Mutating a nanobody against a bacterial PDZ domain-containing protein

The target was a PDZ domain-containing protein from Halomonadaceae, possibly just one domain of it: MQLGVYTTPHESGVEIHAILEGSVAEQAGLEAGDIILEAAGESLARPADLTGLVRQQRPGTLLPLFIRRDGDEREVLARFPPRST

The starting binder was a nanobody of 120 residues: EVQLVESGGGLVQPGGSLRLSCAASGFTLSDYNVAWFRQAPGKEREFVAESNTDGDPIYGASVVGRFTMSRDDSKNTVYLQMNSLRAEDTAVYYCAAFEDDDAINDILYWGQGTLVTVSS

The predicted pose of the binder on its target:
Amino acid sequence: MQLGVYTTPHESGVEIHAILEGSVAEQAGLEAGDIILEAAGESLARPADLTGLVRQQRPGTLLPLFIRRDGDEREVLARFPPRST
Amino acid sequence: EVQLVESGGGLVQPGGSLRLSCAASGFTLSDYNVAWFRQAPGKEREFVAESNTDGDPIYGASVVGRFTMSRDDSKNTVYLQMNSLRAEDTAVYYCAAFEDDDAINDILYWGQGTLVTVSS
């Protein structure tokens, strides 16, 4: 599964620099500048940690993301679309 | 030693054209996907275009039909040809090199940016 973000490491997790138009990330309400602190309840140290969790997602599932935006923390749900026929 | 450098920005009138360059040193750019982003004053960074290693380029809806990416591996450089420029295309343009995978795009190298101003 693909999330549709362009990321770099951040000292607190994974920083989003841009969102691919039409992506799971865009539909979830993620924005450039967001810092992803946790995914599926797991703290992220590197982009590879997030990569692993996203690759494990099956079609039609939800991945909870805990993010920081402008100093505020919130939860965002990334919904991966069902498998098409 | 390892870097990406954008160039080719400048002042241009609406309807004009510019070609941006993204030159790599210290690594082989053809091993990576390259994307262009832009950031206008007071706005968030926006996806512009992406060139994958084995597919057709992908463009943002605001630039499709007007911008074209190409690669010149002999010069370790990727280009963004911008045609029919509009005032809303005014921004600092950045290139980034990243490994494409099934999950996220992990940016390994960023450029410093090149300013494009479209003004009558």
């Amino acid at each position: 599964m693909q999330l549709g973000v362009y990321t770099t490491p951040h000292e607190s997790g994974v920083e989003i620099h841009a969102i691919l138009e039409g992506s799971v990330a865009e539909q979830a309400g993620l924005e450039a500048g967001d810092i992803i602190l946790e995914a599926a309840g797991e703290s992220l140290a590197r982009p590879a940690d997030l990569t692993g969790l996203v690759r494990q997602q099956r079609p039609g599932t939800l991945l909870p993301l805990f993010i920081r935006r402008d100093g505020d923390e919130r939860e965002v749900l990334a919904r991966f679309p069902p498998r098409s026929t | 030693e390892v870097q990406l450098v954008e160039s080719g920005g400048g002042l241009v009138q609406p309807g004009g054209s510019l070609r941006l360059s993204c030159a790599a040193s210290g690594f082989t750019l053809s091993d990576y996907n390259v994307a262009w982003f832009r950031q206008a004053p007071g706005k968030e960074r926006e996806f512009v275009a992406e060139s994958n290693t084995d597919g057709d380029p992908i463009y943002g809806a605001s630039v499709v039909g007007r911008f074209t990416m190409s690669r010149d591996d002999s010069k370790n450089t990727v280009y963004l040809q911008m045609n029919s420029l509009r005032a809303e295309d005014t921004a600092v343009y950045y290139c980034a090199a990243f490994e494409d995978d099934d999950a996220i795009n992990d940016i390994l190298y960023w450029g410093q940016g090149t300013l494009v101003t479209v003004s009558s």

Residues are numbered sequentially along each chain, not by an antibody scheme. Every structure and change in binding described here was predicted, and none was measured.

The site centred on a target strand carrying Val5, Tyr6, Thr7 and Thr8. The nanobody's CDR3 loop lay alongside it, with Ala103, Asn105 and Ile107 pairing backbone to backbone with target Leu3, Val5 and Thr7. Binder Ile104 nestled among target Leu3, Val5, Pro47 and Leu50, and the residues just before it faced the target's helical Thr51, Val54 and Arg55. Binder Phe37, Phe47 and Phe98 gathered around target Tyr6, which also hydrogen bonded to Glu50 of CDR2.

A script chose the mutations, all of them in the nanobody. Each mutant was built on and compared with the best design so far, called the parent.

The first mutant combined Glu99 to Leu with Asp106 to Ile, both in CDR3. Predicted affinity for the target improved, and this became the parent. Position 99 had no steady target contact before or after. Position 106 kept leaning on target Pro47, whose nonpolar ring may suit isoleucine better than a charged aspartate, though neither mutation was tested alone.

Contacts also shifted elsewhere. Binder Ile58 met target Leu20, and the backbones of Asp101 and Ile104 gained hydrogen bonds to target Arg55 and Thr7, respectively. Binder Asp102 lost its salt bridge to that arginine, and Asn105 lost some backbone bonding to the target strand.

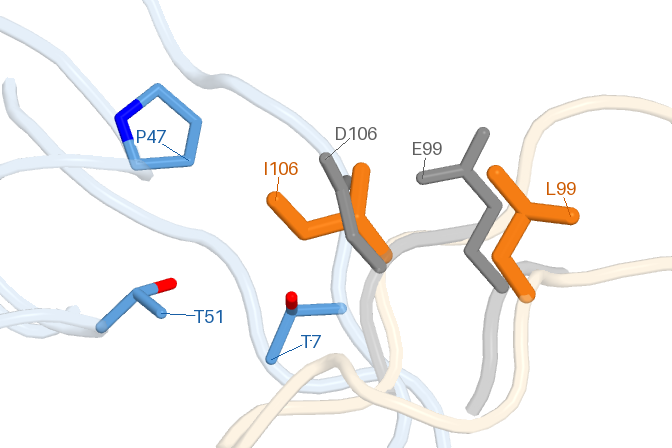
Asp106 to Ile and Glu99 to Leu, with old side chains in gray, new ones in orange, and target Thr7, Pro47 and Thr51 in blue. In every panel, a dashed line is a polar contact in that particular model; the text counts only contacts that most of the models share.

Consider Asp100 to Tyr with Ile104 to Tyr. Relative to the parent, predicted affinity was sharply lowered, and the mutant could not be placed reliably on the target. Asp100 had only grazed target Gln2, whereas Ile104 had sat within the target's nonpolar cluster of Leu3, Val5, Pro47 and Leu50. A tyrosine may be too bulky for that spot, although the pair could not settle the blame.

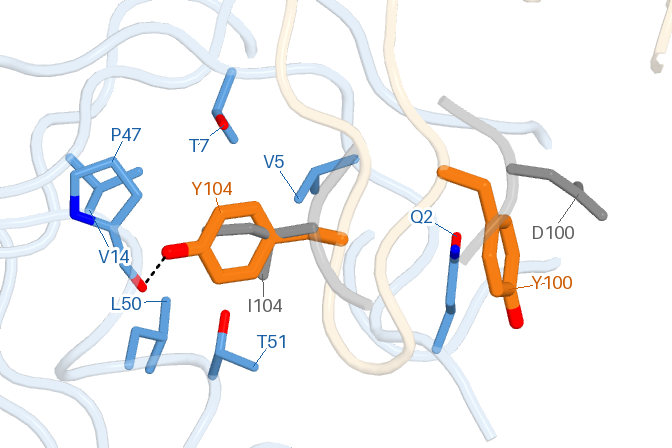
Ile104 to Tyr and Asp100 to Tyr, with target Gln2, Val5, Pro47 and Leu50.

The computed binding call for Tyr59 to Trp with Phe98 to Tyr was a loss. In the parent, Tyr59 of CDR2 brushed target Glu21 and Phe98 of CDR3 rested against target Tyr6. Both replacements stayed aromatic while adding size, but with no trustworthy structure of the mutant complex, the cause remained open.

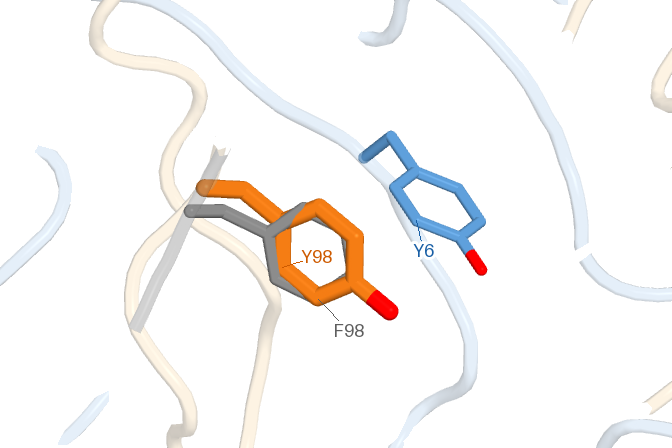
Phe98 to Tyr, with target Tyr6.

For Ile107 to Glu, the model expected binding to fall steeply. Ile107 had lain against target Tyr6 while its backbone paired with target Thr7, and the mutant found no convincing way to dock. Glutamate can form the same backbone bonds, so the likely trouble was a charge where a nonpolar side chain had covered the ring.

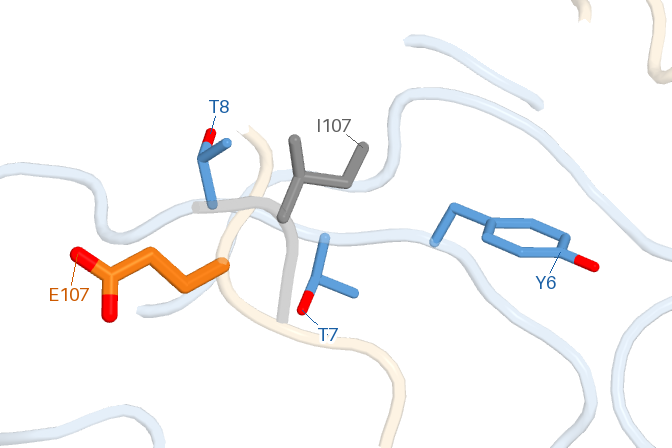
Ile107 to Glu laid onto the parent's pose, with target Tyr6, Thr7 and Thr8.

As I read the prediction, combining Glu50 to Tyr, Asp101 to Gln, Asp102 to Lys and Ile107 to Tyr was a large loss for binding. The three acidic residues had hydrogen bonded to target Tyr6, Arg55 and Thr51, respectively, Asp101 through its backbone. A lysine near target Arg55 could be repelled, and new tyrosines could crowd target Tyr6, but the mutant's placement was too uncertain to check either idea.

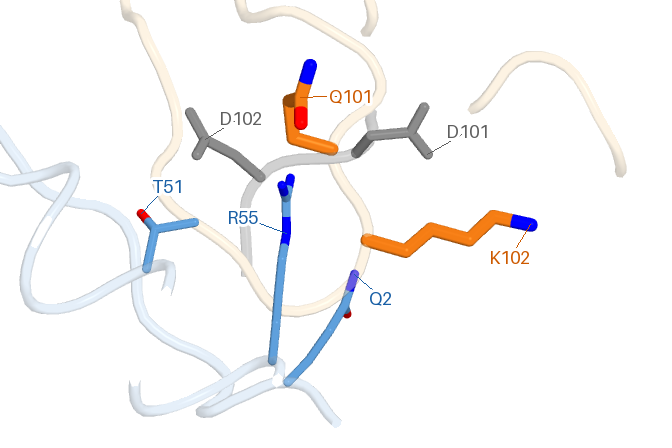
Asp102 to Lys and Asp101 to Gln laid onto the parent's pose, with target Gln2, Thr51 and Arg55.

Next came Asp102 to Phe, Ala103 to Gly, Ile104 to Leu and Ile106 to Leu. Predicted affinity worsened greatly, and no dependable complex emerged. Glycine removed the methyl group that had touched target Thr51 and Val54, and phenylalanine could not supply Asp102's hydrogen bond to that threonine. The leucines also changed the shapes presented to target Pro47. Any of these could have contributed.

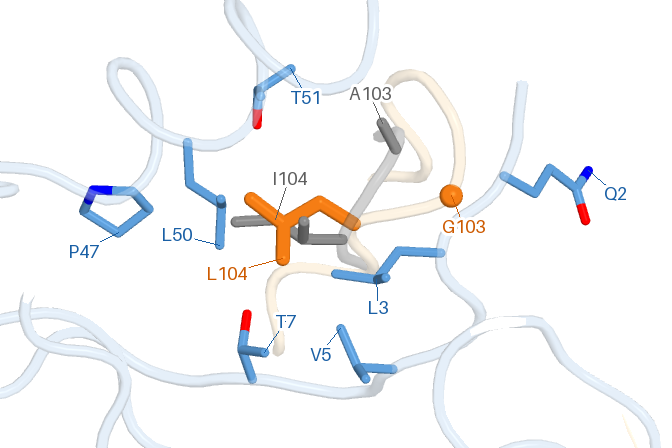
Ile104 to Leu and Ala103 to Gly, with target Leu3, Val5, Pro47, Leu50 and Thr51.

Take Ala103 to Val on its own. Modelled affinity was raised, and this mutant became the parent. Valine kept alanine's backbone pairing with target Leu3 and its contact with Thr51 and Val54, and it reached target Arg55 as well. Its extra methyl groups probably filled space along the helix that alanine had left empty.

Nearby, binder Asp100 gained a hydrogen bond to target Gln2, and Asp101 settled against target Thr51 and hydrogen bonded to it. In exchange, binder Ile58 left target Leu20, while Ile104 and Asn105 gave up hydrogen bonds to target Thr7 and Val5.

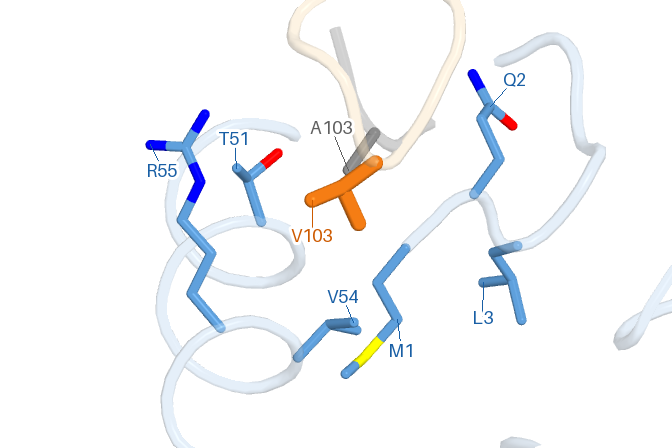
Ala103 to Val, with target Leu3, Thr51, Val54 and Arg55.

The predicted binding call for Asp100 to Asn, Val103 to Thr, Asn105 to Gly and Ile107 to Pro was a heavy loss. The mutant had no reliable bound position, so any explanation is an inference. Proline lacks the backbone NH used in strand pairing, which may have mattered where Ile107 had paired with target Thr7. Glycine also stripped away the Asn105 side chain, which had met target Gln2 and Tyr6.

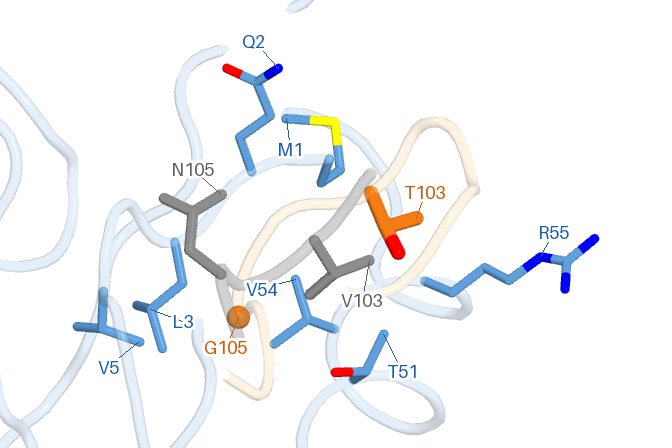
Val103 to Thr and Asn105 to Gly, with target Gln2, Leu3, Val5, Thr51 and Val54.

For Asp101 to Gly, the model expected binding to fall a long way. Aspartate had pressed against target Thr51 and hydrogen bonded to it, while its backbone bonded to target Arg55. Glycine kept none of this and merely skimmed target Gln2. Binder Asp102 regained its salt bridge to the arginine without rescuing the mutant, suggesting that Asp101 was the more important anchor on the helix.

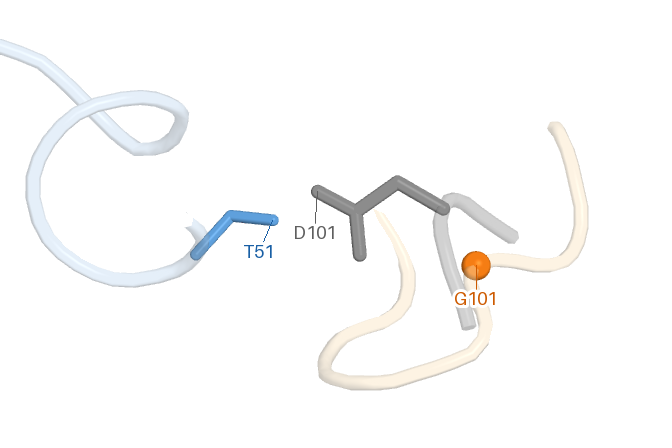
Asp101 to Gly, with target Thr51.

To my eye, Asp102 to Gly was a non-event for predicted binding, and the parent stayed. Both residues made only glancing contact with target Met1, Gln2 and Arg55. The same substitution had been costly one position earlier, presumably because that side chain was engaged with the target and this one hardly was.

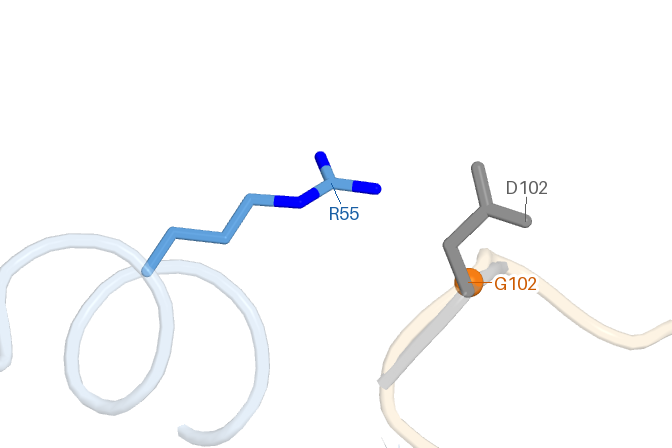
Asp102 to Gly, with target Arg55.

Another mutant carried Glu50 to Pro, Val103 to Thr, Ile104 to Thr and Ile106 to Leu. Predicted affinity worsened severely, leaving no credible docked structure. The threonines put hydroxyl groups where nonpolar side chains had met target residues such as Val54 and Leu50, and proline could not replace Glu50's hydrogen bond to target Tyr6. These were plausible costs, but they could not be separated.

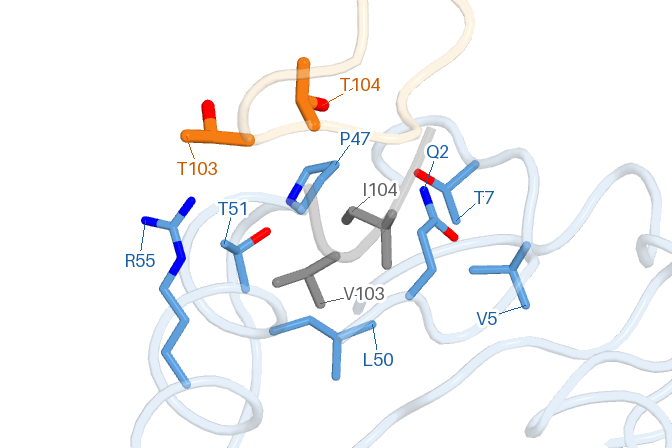
Val103 to Thr and Ile104 to Thr laid onto the parent's pose, with target Val5, Pro47, Leu50 and Thr51.

Consider Ile58 to Leu, in CDR2. Predicted affinity was about level with that of the parent, which was retained. Leucine reached target Leu20, where isoleucine had made no lasting contact. An added contact in a model evidently need not make a better design.

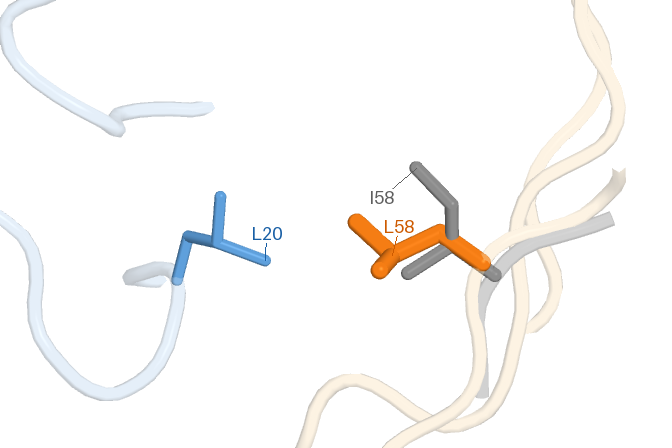
Ile58 to Leu, with target Leu20.

The computed binding call for Asp101 to Ser was a large loss. Serine still hydrogen bonded to target Thr51 and, through its backbone, to target Arg55, but no longer fitted snugly against the threonine. That modest difference hardly explained so large a drop. Together with the glycine result, it suggested that aspartate's size, or its negative charge near the arginine, mattered beyond the hydrogen bonds.

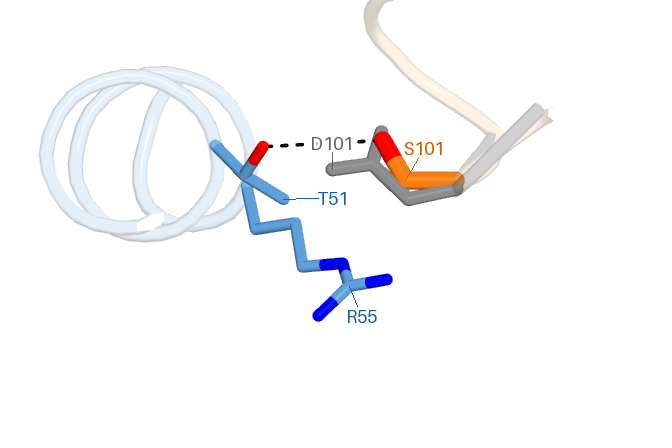
Asp101 to Ser, with target Thr51 and Arg55.

For Ile107 to Tyr alone, the model expected binding to drop sharply. In this parent, Ile107 was tucked against target Tyr6, Thr8 and His17, while the mutant could not be positioned with confidence. Since glutamate had also fared badly, this spot seemed to prefer a compact nonpolar side chain to a charge or a large ring.

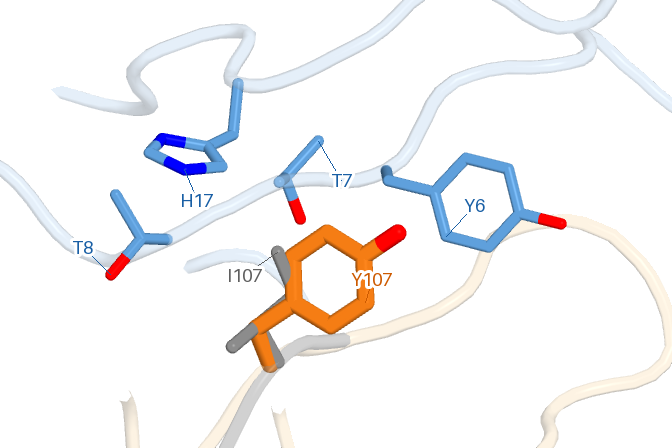
Ile107 to Tyr, with target Tyr6, Thr7, Thr8 and His17.

The way I read it, combining Asp56 to Arg, Pro57 to Leu, Asp102 to Gly and Leu108 to Arg was a gain for predicted binding, and all four passed into the new parent. The contacts did not explain it. Positions 56 and 57 in CDR2 and 108 in CDR3 had no steady hold on the target before or after. Position 102 still only brushed target Met1, Gln2 and Arg55, and glycine there had been neutral alone. Loop shape or the shift toward positive charge might have played a part.

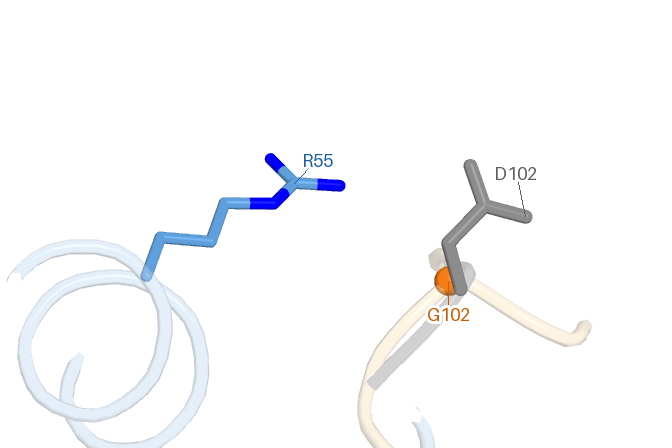
Asp102 to Gly, with target Arg55.

Then came Val103 to Ser, Ile104 to Thr, Ile106 to Leu and Ile107 to Thr. Predicted affinity worsened drastically, and the binding geometry became uncertain. Val103, Ile104 and Ile107 had covered a largely nonpolar stretch of the target, including Val54, Leu50 and Tyr6. Smaller, polar replacements would probably cover it less well and cost more to remove from water.

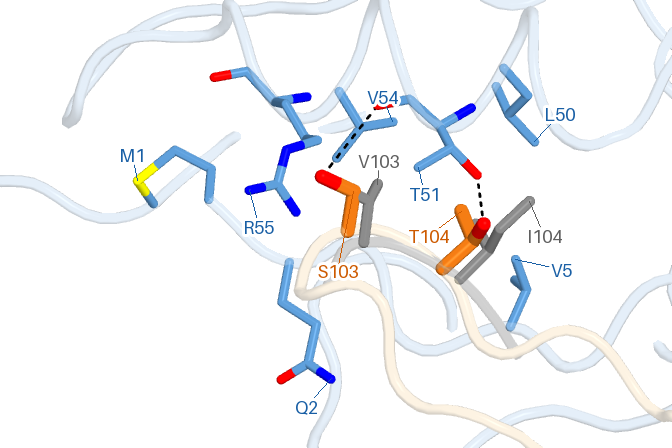
Ile104 to Thr and Val103 to Ser, with target Val5, Leu50, Thr51, Val54 and Arg55.

The modelled binding call for Glu50 to Lys, Phe98 to Gly, Asp100 to Asn and Val103 to Thr was a major loss. Target Tyr6 lost both its hydrogen bond with Glu50 and its contact with Phe98, and the lysine scarcely reached it. Thr103 kept valine's contacts except with target Arg55, and Asn100 still bonded to target Gln2. Elsewhere, binder Arg45 bonded to target His17, and the Gly102 backbone replaced Asn105 as a partner of target Gln2. The damage around Tyr6 was a likely cause, though it was not isolated.

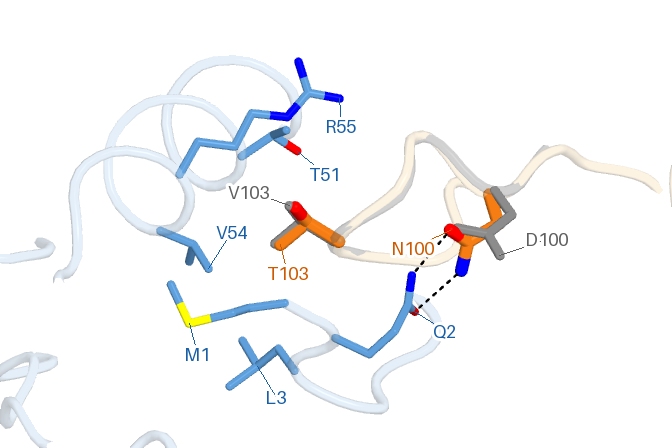
Val103 to Thr and Asp100 to Asn, with target Gln2, Leu3, Thr51, Val54 and Arg55.

For Thr28 to Ser with Asp100 to Phe, the model expected binding to hold, and the parent was kept. Position 28, in CDR1, made no steady contact either way. Phe100 lay against target Gln2 instead of hydrogen bonding to it, binder Asn105 lost its own bond to that glutamine, and Arg45 gained one to target His17. The hydrogen bonds to Gln2 therefore looked replaceable.

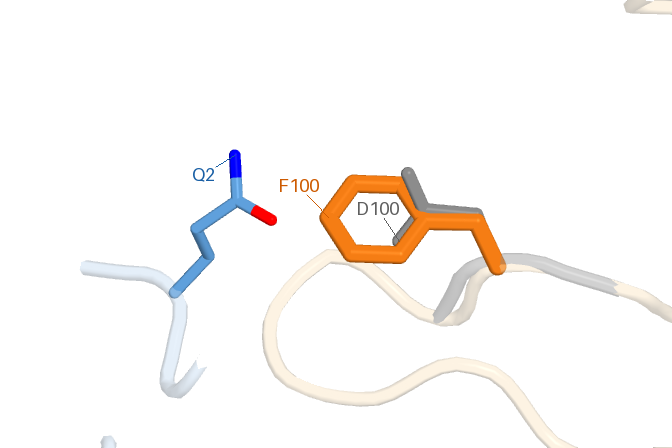
Asp100 to Phe, with target Gln2.

In my reading, Gly102 to Met with Ile107 to Tyr was a large loss for predicted binding. No well-defined complex was found. Gly102 had been at the fringe of the site, whereas Ile107 had fitted against target Tyr6, Thr8 and His17. Tyrosine alone had been very costly in the previous parent, so it was the likelier cause.

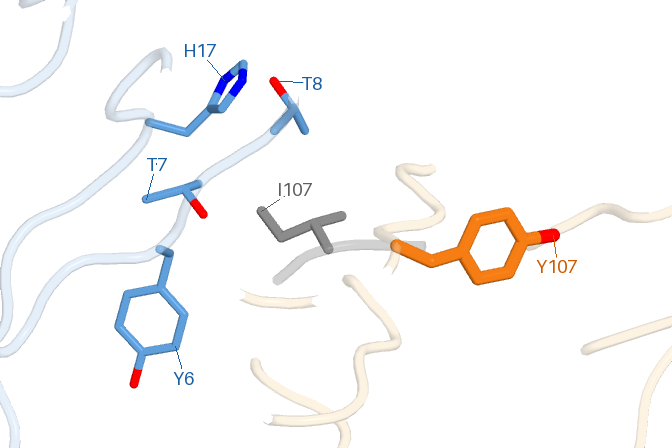
Ile107 to Tyr laid onto the parent's pose, with target Tyr6, Thr7, Thr8 and His17.

The best design overall carried Asp56 to Arg, Pro57 to Leu, Glu99 to Leu, Asp102 to Gly, Ala103 to Val, Asp106 to Ile and Leu108 to Arg. It was predicted to bind far better than the start, with moderate confidence in its modelled interface.

Its sequence was: EVQLVESGGGLVQPGGSLRLSCAASGFTLSDYNVAWFRQAPGKEREFVAESNTDGRLIYGASVVGRFTMSRDDSKNTVYLQMNSLRAEDTAVYYCAAFLDDGVINIIRYWGQGTLVTVSS

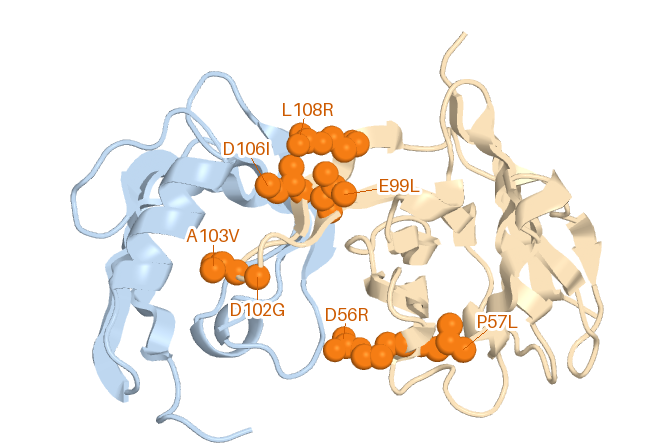
The whole final complex, with the target in pale blue, the binder in pale orange and the side chains that differ from the start as orange spheres.

Against this target, the predictions favored a CDR3 whose backbone at 103, 105 and 107 pairs with target Leu3, Val5 and Thr7. Single mutations gave the clearest side-chain preferences: aspartate over glycine or serine at 101, beside target Thr51; valine over alanine at 103, against the helix; and isoleucine over glutamate or tyrosine at 107, beside target Tyr6. Combined mutations gave weaker support for Ile104 in the nonpolar cluster, Ile106 on target Pro47, and Glu50, Phe98 and Asn105 around target Tyr6, where the untested Phe37 and Phe47 also sat. Binder positions 58, 100 and 102 tolerated some change. Overall, the predictions favored keeping Asp101 and branched nonpolar side chains at 103, 104, 106 and 107, and avoiding polar groups or bulky rings along that nonpolar face.